Variants of a nanobody against the molybdopterin synthase catalytic subunit

The target was the catalytic subunit of an animal molybdopterin synthase, an enzyme that helps make the molybdenum cofactor. Its site spanned helices, strands and loops, mixing aromatic and aliphatic side chains with charged ones.

Target sequence: MANFLSITREPLDVAAITNSIFHEDCGAVSLFVGTTRKSFDGKMVHSLEYEAYETMALKELKKICDSVRSNWKDVVNIAIHHRLGLVAPKEASVVIAISSPHREDAFKAVSYSIEHLKKSVPIWKKELYSDGDSSWKENKECQWMNMRQRQLYFPKNSDM

Starting nanobody sequence: EVQLVESGGGLVQPGRSLTLSCAASGFTVSNAVMGWYRQAPGKQRELVAAIYRETTYYADSVKGRFTISRDNAKNSIYLQMNSLRPEDTALYYCARRLLGGERGSDTVWGQGTQVTVSS

The two are predicted to dock like this:
């Protein structure tokens, strides 16, 4: 039973990460891959930029692993890899892979892991938009001063 | 509303110490990721130290010299700065960063307190 935790500026190799957690006693691997997508709130997302307090983030990832193993005793291997820096559309920012003897536990453990990662792990993202220069500066400053991890992918008008 | 007020900056000679304070209102510091950032003239703002739950984090340039702490009863955080160097000269900001959650600001900044380390 092993944890494979990584905070890295290198691109995430989904296949290699998935292969790292296979186990002969496991009939299931569950996988979550978080990627950058476009926004339709009047602006095109050029990329996401991720930052973290790396040692603090790694400690919180370990706590997630401990909680997963407490809730699902049969989970074998857990991989959580998060990329920092610029992540372009279609590129992976996070990969979670969990092996278990049984598929239901693998699905539940991955779902738990991503929800708690977003909730409790100090990793932040900033949306970088591709509209005009003044719009870039205004949105960047506004979001920097007031940004909520773009859970506000809900339209801003509905928040007013 | 949420506010952060820094204090404790000043002019100090190299090798001396200062303690910065940050008083928070409108939220509880014990449940937040709190940090100290600094920005020297002509440079990008950089993280100095952060505290969240039982964990602290320090930039390599200050590790071993600076200590962040939290006083939940006073709803405040502190930065003890020892062995100050001229390169520590900067405007120091207290910050709260949200993790997930509801509509609103991810980061709240104070106005900053100036630290100048010079002979």
């Amino acid at each position: 039973m092993a944890n494979f935790l990584s905070i890295t500026r290198e691109p995430l190799d989904v296949a290699a990460i998935t292969n790292s957690i296979f186990h002969e006693d496991c009939g299931a691997v569950s996988l979550f891959v978080g990627t950058t997508r476009k926004s339709f709130d009047g602006k095109m997302v050029h990329s996401l930029e991720y930052e973290a307090y790396e040692t603090m983030a790694l400690k919180e990832l370990k706590k997630i692993c401990d909680s997963v193993r407490s809730n699902w005793k049969d989970v074998v291997n857990i991989a959580i890899h998060h990329r920092l820096g610029l992540v372009a559309p279609k590129e992976a920012s996070v990969v979670i892979a969990i092996s278990s003897p049984h598929r239901e536990d693998a699905f539940k453990a991955v779902s738990y892991s991503i929800e708690h990662l977003k909730k409790s792990v100090p990793i932040w993202k900033k949306e970088l938009y591709s509209d005009g220069d003044s719009s870039w500066k205004e949105n960047k400053e506004c979001q920097w001063m007031n940004m909520r991890q773009r859970q506000l992918y809900f339209p801003k008008n509905s928040d007013m | 509303e949420v506010q952060l007020v820094e204090s404790g900056g000043g002019l100090v000679q190299p090798g001396r110490s200062l303690t910065l304070s940050c008083a928070a209102s409108g939220f509880t510091v014990s449940n937040a990721v709190m940090g100290w950032y600094r920005q020297a003239p002509g440079k990008q703002r950089e993280l100095v130290a952060a505290i969240y739950r039982e964990t602290t984090y320090y930039a390599d340039s200050v590790k071993g010299r600076f200590t962040i702490s939290r006083d939940n009863a006073k709803n405040s955080i502190y930065l003890q700065m020892n062995s100050l160097r001229p390169e520590d000269t900067a405007l120091y900001y207290c910050a709260r960063r949200l993790l997930g959650g509801e509509r609103g600001s991810d980061t709240v900044w104070g106005q900053g307190t100036q630290v100048t380390v010079s002979s």

None of these binders was made or tested, and all structures and outcomes were computed. In the starting model, the binder's Val33, Tyr37, Leu47, Ala50 and Tyr57 surrounded target Tyr53. The binder's CDR2 loop met the target helix bearing Met56, Lys59, Glu60 and Lys63, while CDR3 lay along target Ser120, Pro122 and Trp124. Each mutant was built from and compared with the template, meaning the best design up to that point.

Y57I, in CDR2, ranked higher than the starting design and became the template. The tyrosine had rested against target Tyr53, and isoleucine kept that contact while also reaching target Met56. A branched hydrocarbon plausibly suited the nonpolar surface formed by the ring and the methionine. The binder also moved, gaining a backbone hydrogen bond from its Gly104 to target Lys125 and parting its Leu99 from target Trp124.

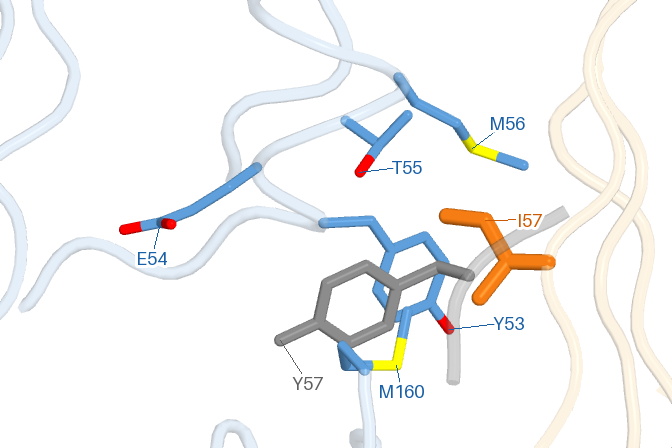
Y57I is shown near target Tyr53 and Met56, with the old side chain gray, the new one orange and target residues blue. Each close-up shows one of several predicted models, with close polar atoms joined by dashes; the text follows the consensus of the predictions, so the two can differ.

R103S, in CDR3, left predicted affinity about the same, so the template was kept. Arginine had touched target Phe40, formed a salt bridge with target Glu127 and hydrogen-bonded to target Tyr129. Serine made no lasting contact, and the backbone bond from binder Gly104 was lost too. Exposed polar interactions compete with water, which may explain why these seemed worth so little.

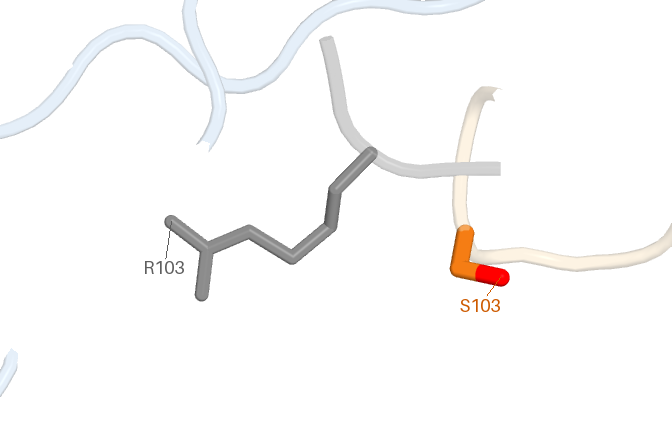
R103S is shown with the previous binder overlaid on the new pose and no target residue near enough to draw.

R103G also ranked about level with the template and was not adopted. Glycine gave up the same interactions, while binder Leu99 returned to target Trp124. Together with the serine mutant, this suggested that the arginine was dispensable, however engaged it looked.

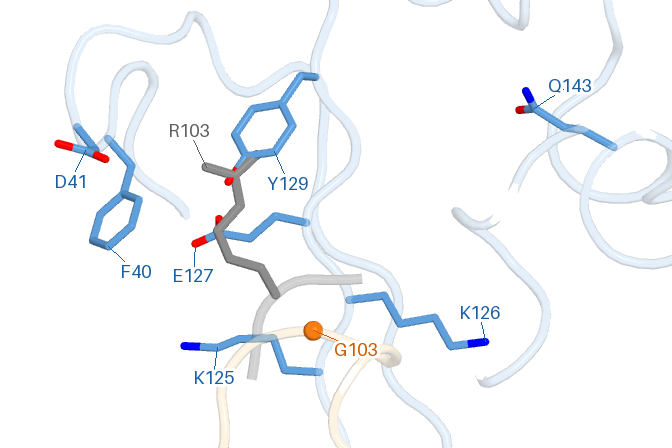
R103G is shown with target Phe40, Lys125, Glu127 and Tyr129.

G100L/R103V, both in CDR3, was predicted to boost binding, and both edits joined Y57I in the template. Binder Gly100 had only grazed target Lys118, whereas leucine nestled against target Tyr50, Lys118, Ile123, Trp124 and Lys125. Lysines can serve as nonpolar walls because their charge sits at the end of a hydrocarbon stem. Binder Val103 found no stable partner, so the leucine seemed the likelier contributor, although neither edit was made alone.

The interface rearranged as well. Binder Gly101 gained a backbone hydrogen bond with target Lys118, and binder Val33 traded target Trp124 for Pro122. Binder Arg97 lost its salt bridge to target Glu51, and binder Leu98 its backbone bond to target Trp124.

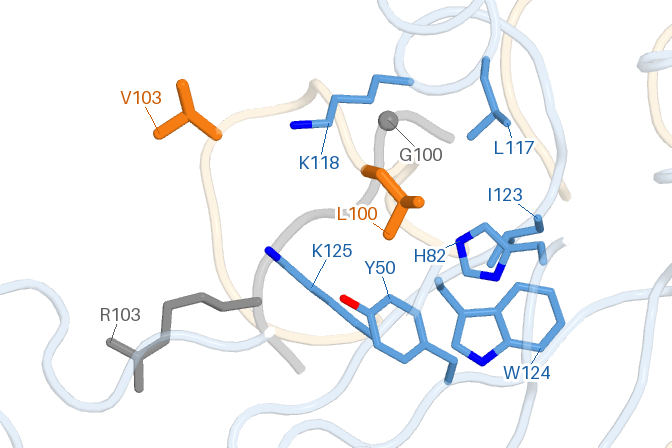
G100L/R103V is shown with target Tyr50, Lys118, Ile123, Trp124 and Lys125.

With I57L/G101R, in CDR2 and CDR3, predicted affinity decreased sharply, and the pair was dropped. Binder Leu57 held on to target Tyr53 but lost Met56. Binder Arg101 retained the backbone bond and added packing against target Lys118 and Lys119, and further contacts appeared elsewhere. A poorer fit at position 57, a positive charge beside lysines or the loss of glycine's flexibility could each have been responsible.

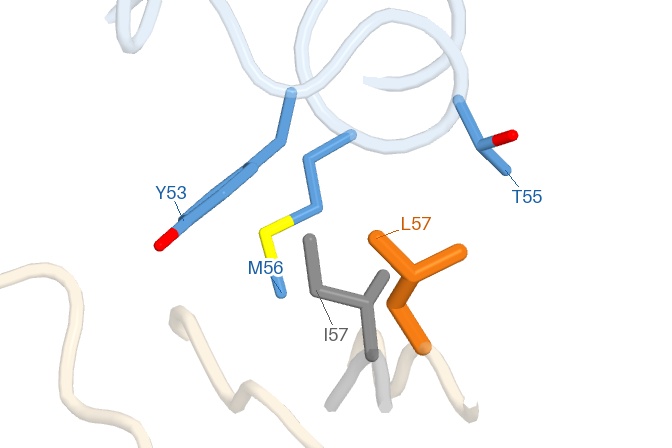
The I57L edit is shown with target Tyr53, Thr55 and Met56.

L100V ranked far lower than the template. The shorter valine still touched target Tyr50 and Ile123 but no longer reached Lys118, Trp124 or Lys125. A new backbone hydrogen bond to target Ile123 and a salt bridge from binder Asp106 to target Lys126 did not compensate. Leucine's reach apparently mattered, and it stayed.

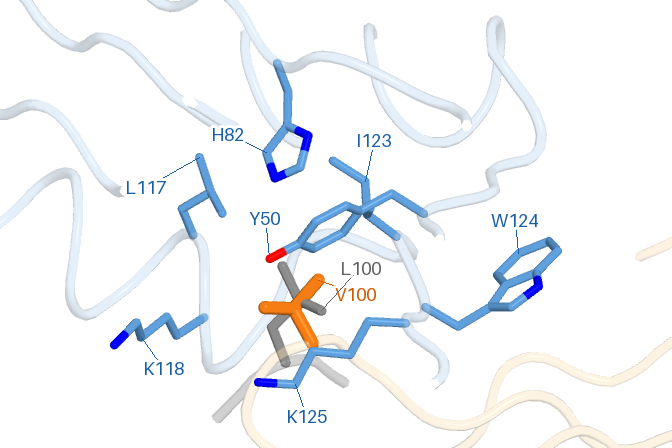
L100V is shown among target Tyr50, Lys118, Ile123, Trp124 and Lys125.

T55G, in CDR2, made the nanobody much less likely to bind, by the model, and was set aside. Threonine had leaned on target Met56 and Lys59, while glycine only brushed Met56. Removing the side chain probably cost packing against the helix and may also have loosened the loop.

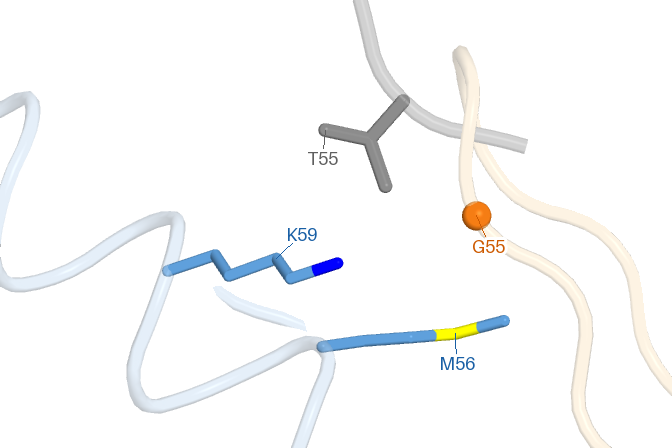
T55G is shown beside target Met56 and Lys59.

Predicted affinity increased with R97H, in CDR3, and this mutant became the template. Arginine, already without its salt bridge, had simply lain against target Tyr53 and Trp124. Histidine preserved that packing and hydrogen-bonded to both residues. Its compact ring carries nitrogens that can donate or accept hydrogen bonds, a plausible match for aromatic neighbours with polar groups of their own.

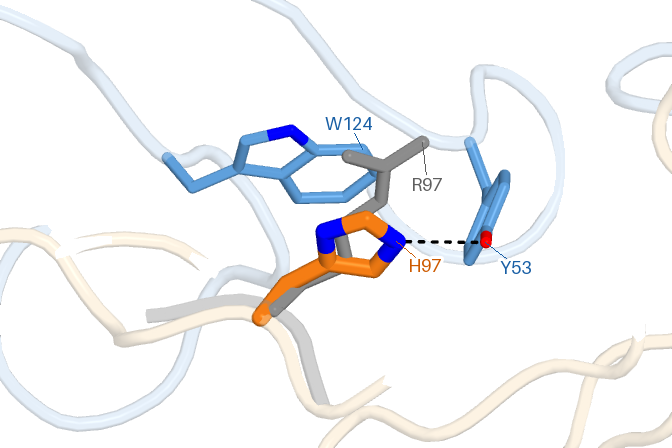
R97H is shown with target Tyr53 and Trp124, with the previous binder overlaid on the new pose.

R53H/L100H, in CDR2 and CDR3, was predicted to diminish binding greatly and was not kept. At binder position 53, a salt bridge with target Glu60 became a hydrogen bond. Binder His100 gained target His82 and Leu117, hydrogen-bonding to the former and to the Ile123 backbone, but let go of target Trp124 and Lys125. Either the lost charge pair or a polar ring in leucine's place could have accounted for the fall.

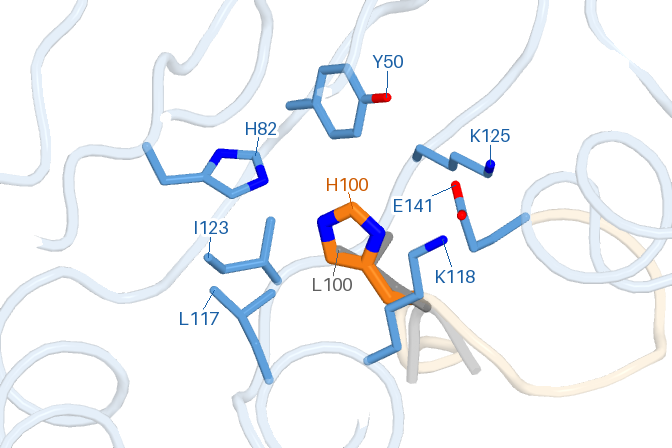
The L100H edit is shown with target Tyr50, His82, Leu117, Lys118 and Ile123.

T55M/L99F, again in CDR2 and CDR3, ranked far lower, leaving the template unchanged. Binder Thr55 had touched target Met56 and hydrogen-bonded to Lys59, and binder Leu99 had rested on target Ser120. Both replacements were bulkier, but the mutant could not be placed reliably, so crowding remained a guess.

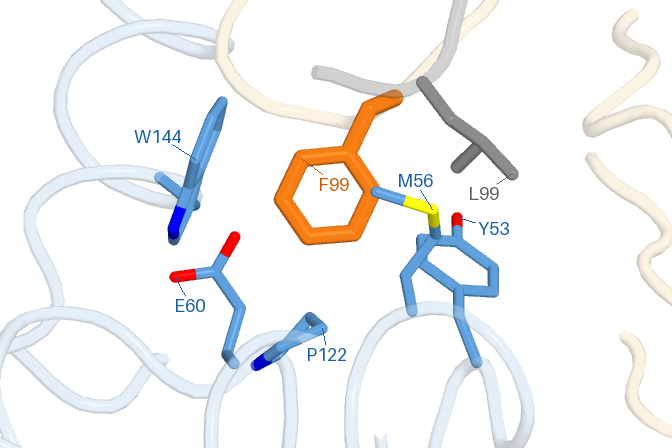
The L99F edit is shown near target Tyr53, Met56 and Pro122, with the previous binder superimposed on the new pose.

By the model, A59W/H97F, in CDR2 and CDR3, was much less likely to bind, and it was discarded. Neither alanine nor tryptophan at binder position 59 engaged the target steadily. Binder Phe97 lost histidine's hydrogen bonds and packing with target Tyr53 and Trp124, and binder Val33 also left Tyr53. This pointed toward a need for polar atoms at position 97, though an indirect effect of the tryptophan could not be excluded.

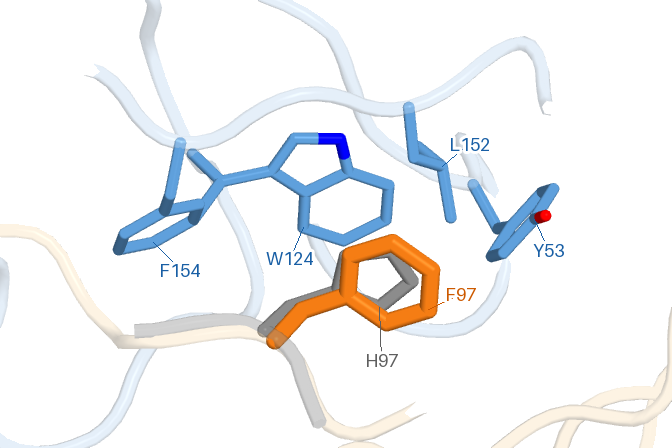
The H97F edit is shown with target Tyr53, Trp124, Leu152 and Phe154.

R53E/A59E, both in CDR2, brought a large decrease in predicted affinity and was not carried forward. Binder Arg53 had paired with target Glu60 despite lying near the like charge of target Lys63, while binder Ala59 had no steady partner. Glutamate at 53 might have repelled target Glu60, but there was no trustworthy pose in which to check this.

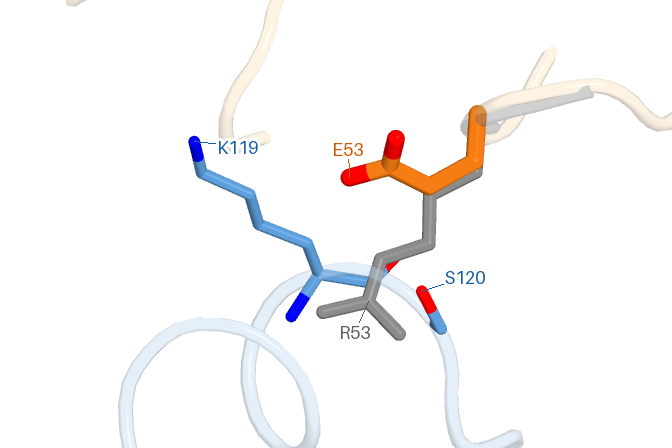
The R53E edit is shown near target Lys119 and Ser120, with the previous binder overlaid on the new pose.

H97I ranked far below the template, so histidine stayed. No dependable arrangement of the complex emerged. Isoleucine offers neither a flat ring nor side-chain hydrogen bonding, and presumably could not replace histidine's links to target Tyr53 and Trp124.

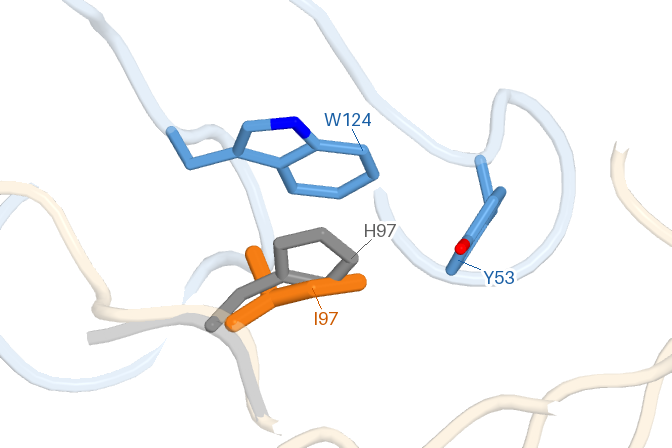
H97I is shown with target Tyr53 and Trp124, with the previous binder superimposed on the new pose.

V33Y, in CDR1, was predicted to diminish binding severely and was rejected. Valine had contacted target Tyr53 and Pro122, and tyrosine added target Met56, Trp124 and a hydrogen bond to the Pro122 backbone. However, binder His97 lost its packing on target Tyr53 and its hydrogen bonds to Tyr53 and Trp124. The larger ring seemed to gain its contacts at the expense of a more valuable neighbour.

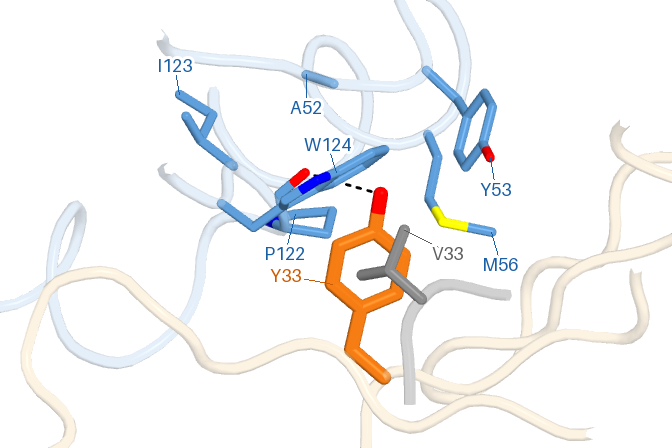
V33Y is shown with target Tyr53, Met56, Pro122 and Trp124.

L99V, in CDR3, ranked lower, and leucine was retained. It had sat against target Ser120, whereas valine only skimmed target Lys118, Lys119, Val121, Pro122 and Ile123. Glancing contacts were apparently a poor substitute for close packing.

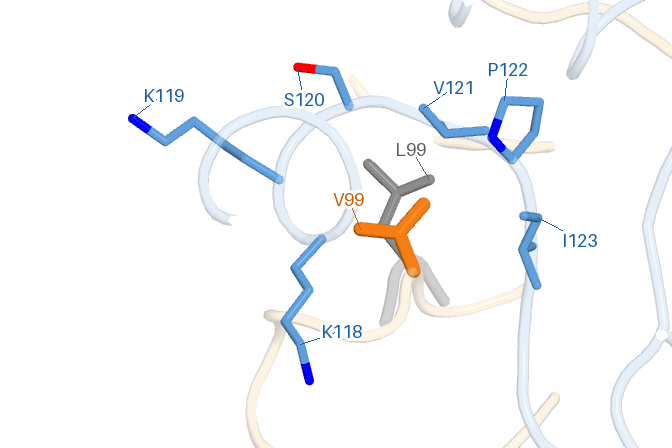
L99V is shown along the target stretch from Lys118 to Ile123.

Predicted affinity decreased steeply with L100N, and the template stood. Asparagine made a backbone hydrogen bond to target Ile123 but reproduced none of leucine's packing on target Tyr50, Lys118, Ile123, Trp124 and Lys125. Since the two side chains are similar in size, this suggested that the patch needed nonpolar character as well as reach.

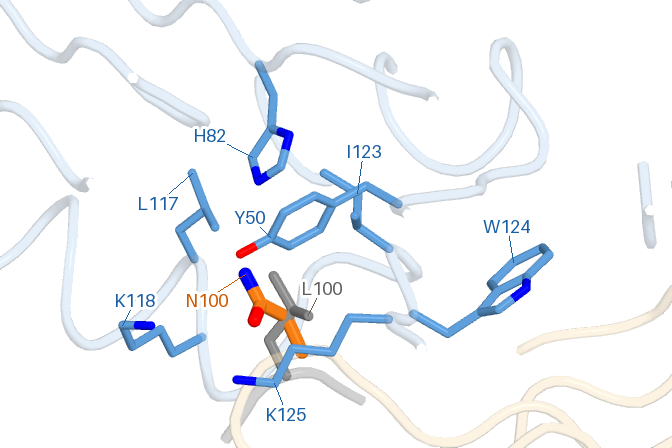
L100N is shown among target Tyr50, Lys118, Ile123, Trp124 and Lys125.

H97Q was far less likely to bind, by the model, and was not adopted. Glutamine still packed against target Trp124 and hydrogen-bonded to it, but lost hold of target Tyr53. Polarity alone therefore seemed insufficient, and histidine's rigid ring may have been what let it engage both residues at once.

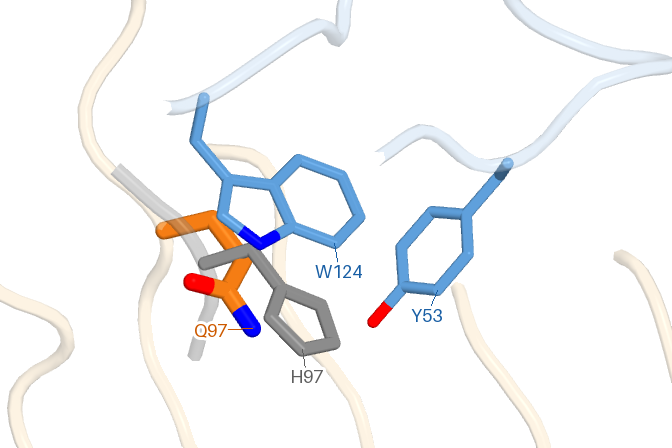
H97Q is shown beside target Tyr53 and Trp124.

V33K/E54D, in CDR1 and CDR2, ranked far lower and was dropped. Binder Val33 had touched target Tyr53 and Pro122, and binder Glu54 had formed a salt bridge with target Lys63 while lying near target Glu60. Lysine may have brought charge into a nonpolar contact, and aspartate may have been too short for the bridge, but the pose was too uncertain to tell.

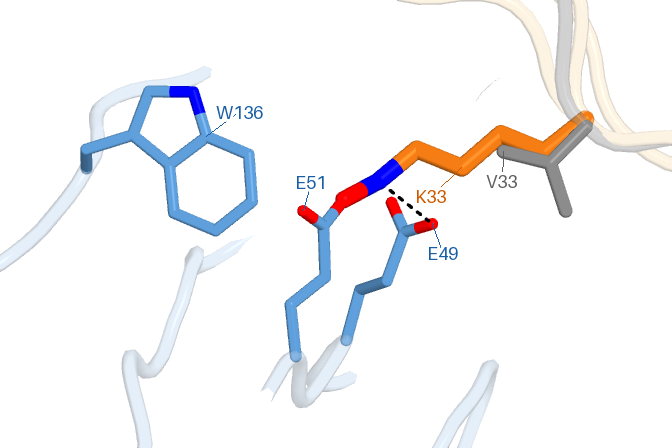
The V33K edit is shown near target Glu49, Glu51 and Trp136, with the previous binder overlaid on the new pose.

The best design overall was Y57I/R97H/G100L/R103V, which ranked far higher than the start and had a confidently predicted interface.

Final nanobody sequence: EVQLVESGGGLVQPGRSLTLSCAASGFTVSNAVMGWYRQAPGKQRELVAAIYRETTIYADSVKGRFTISRDNAKNSIYLQMNSLRPEDTALYYCARHLLLGEVGSDTVWGQGTQVTVSS

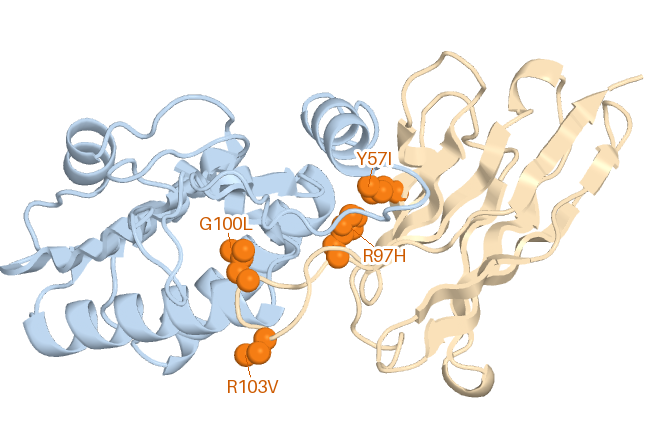
The whole final complex is shown with the target pale blue, the binder pale orange and the side chains that differ from the start as orange spheres.

The predictions favored a binder that enclosed target Tyr53 with modestly sized side chains: His97 hydrogen-bonding to it and to target Trp124, Ile57 spanning it and target Met56, and a small, nonpolar Val33 alongside. In CDR3 they favored leucine at 100, against target Tyr50, Ile123, Trp124 and the neighbouring lysines, and leucine at 99, against target Ser120. Threonine suited binder position 55, beside target Met56 and Lys59, whereas position 103 needed no steady contact. The binder's Arg53, Glu54 and Gly101 looked worth keeping, though they were changed only in paired edits. The things to avoid, by the model, were shorter or polar side chains at 100, a shorter one at 99, glycine at 55, a bulky ring at 33, and replacements at 97 unable to hydrogen-bond to both aromatic neighbours.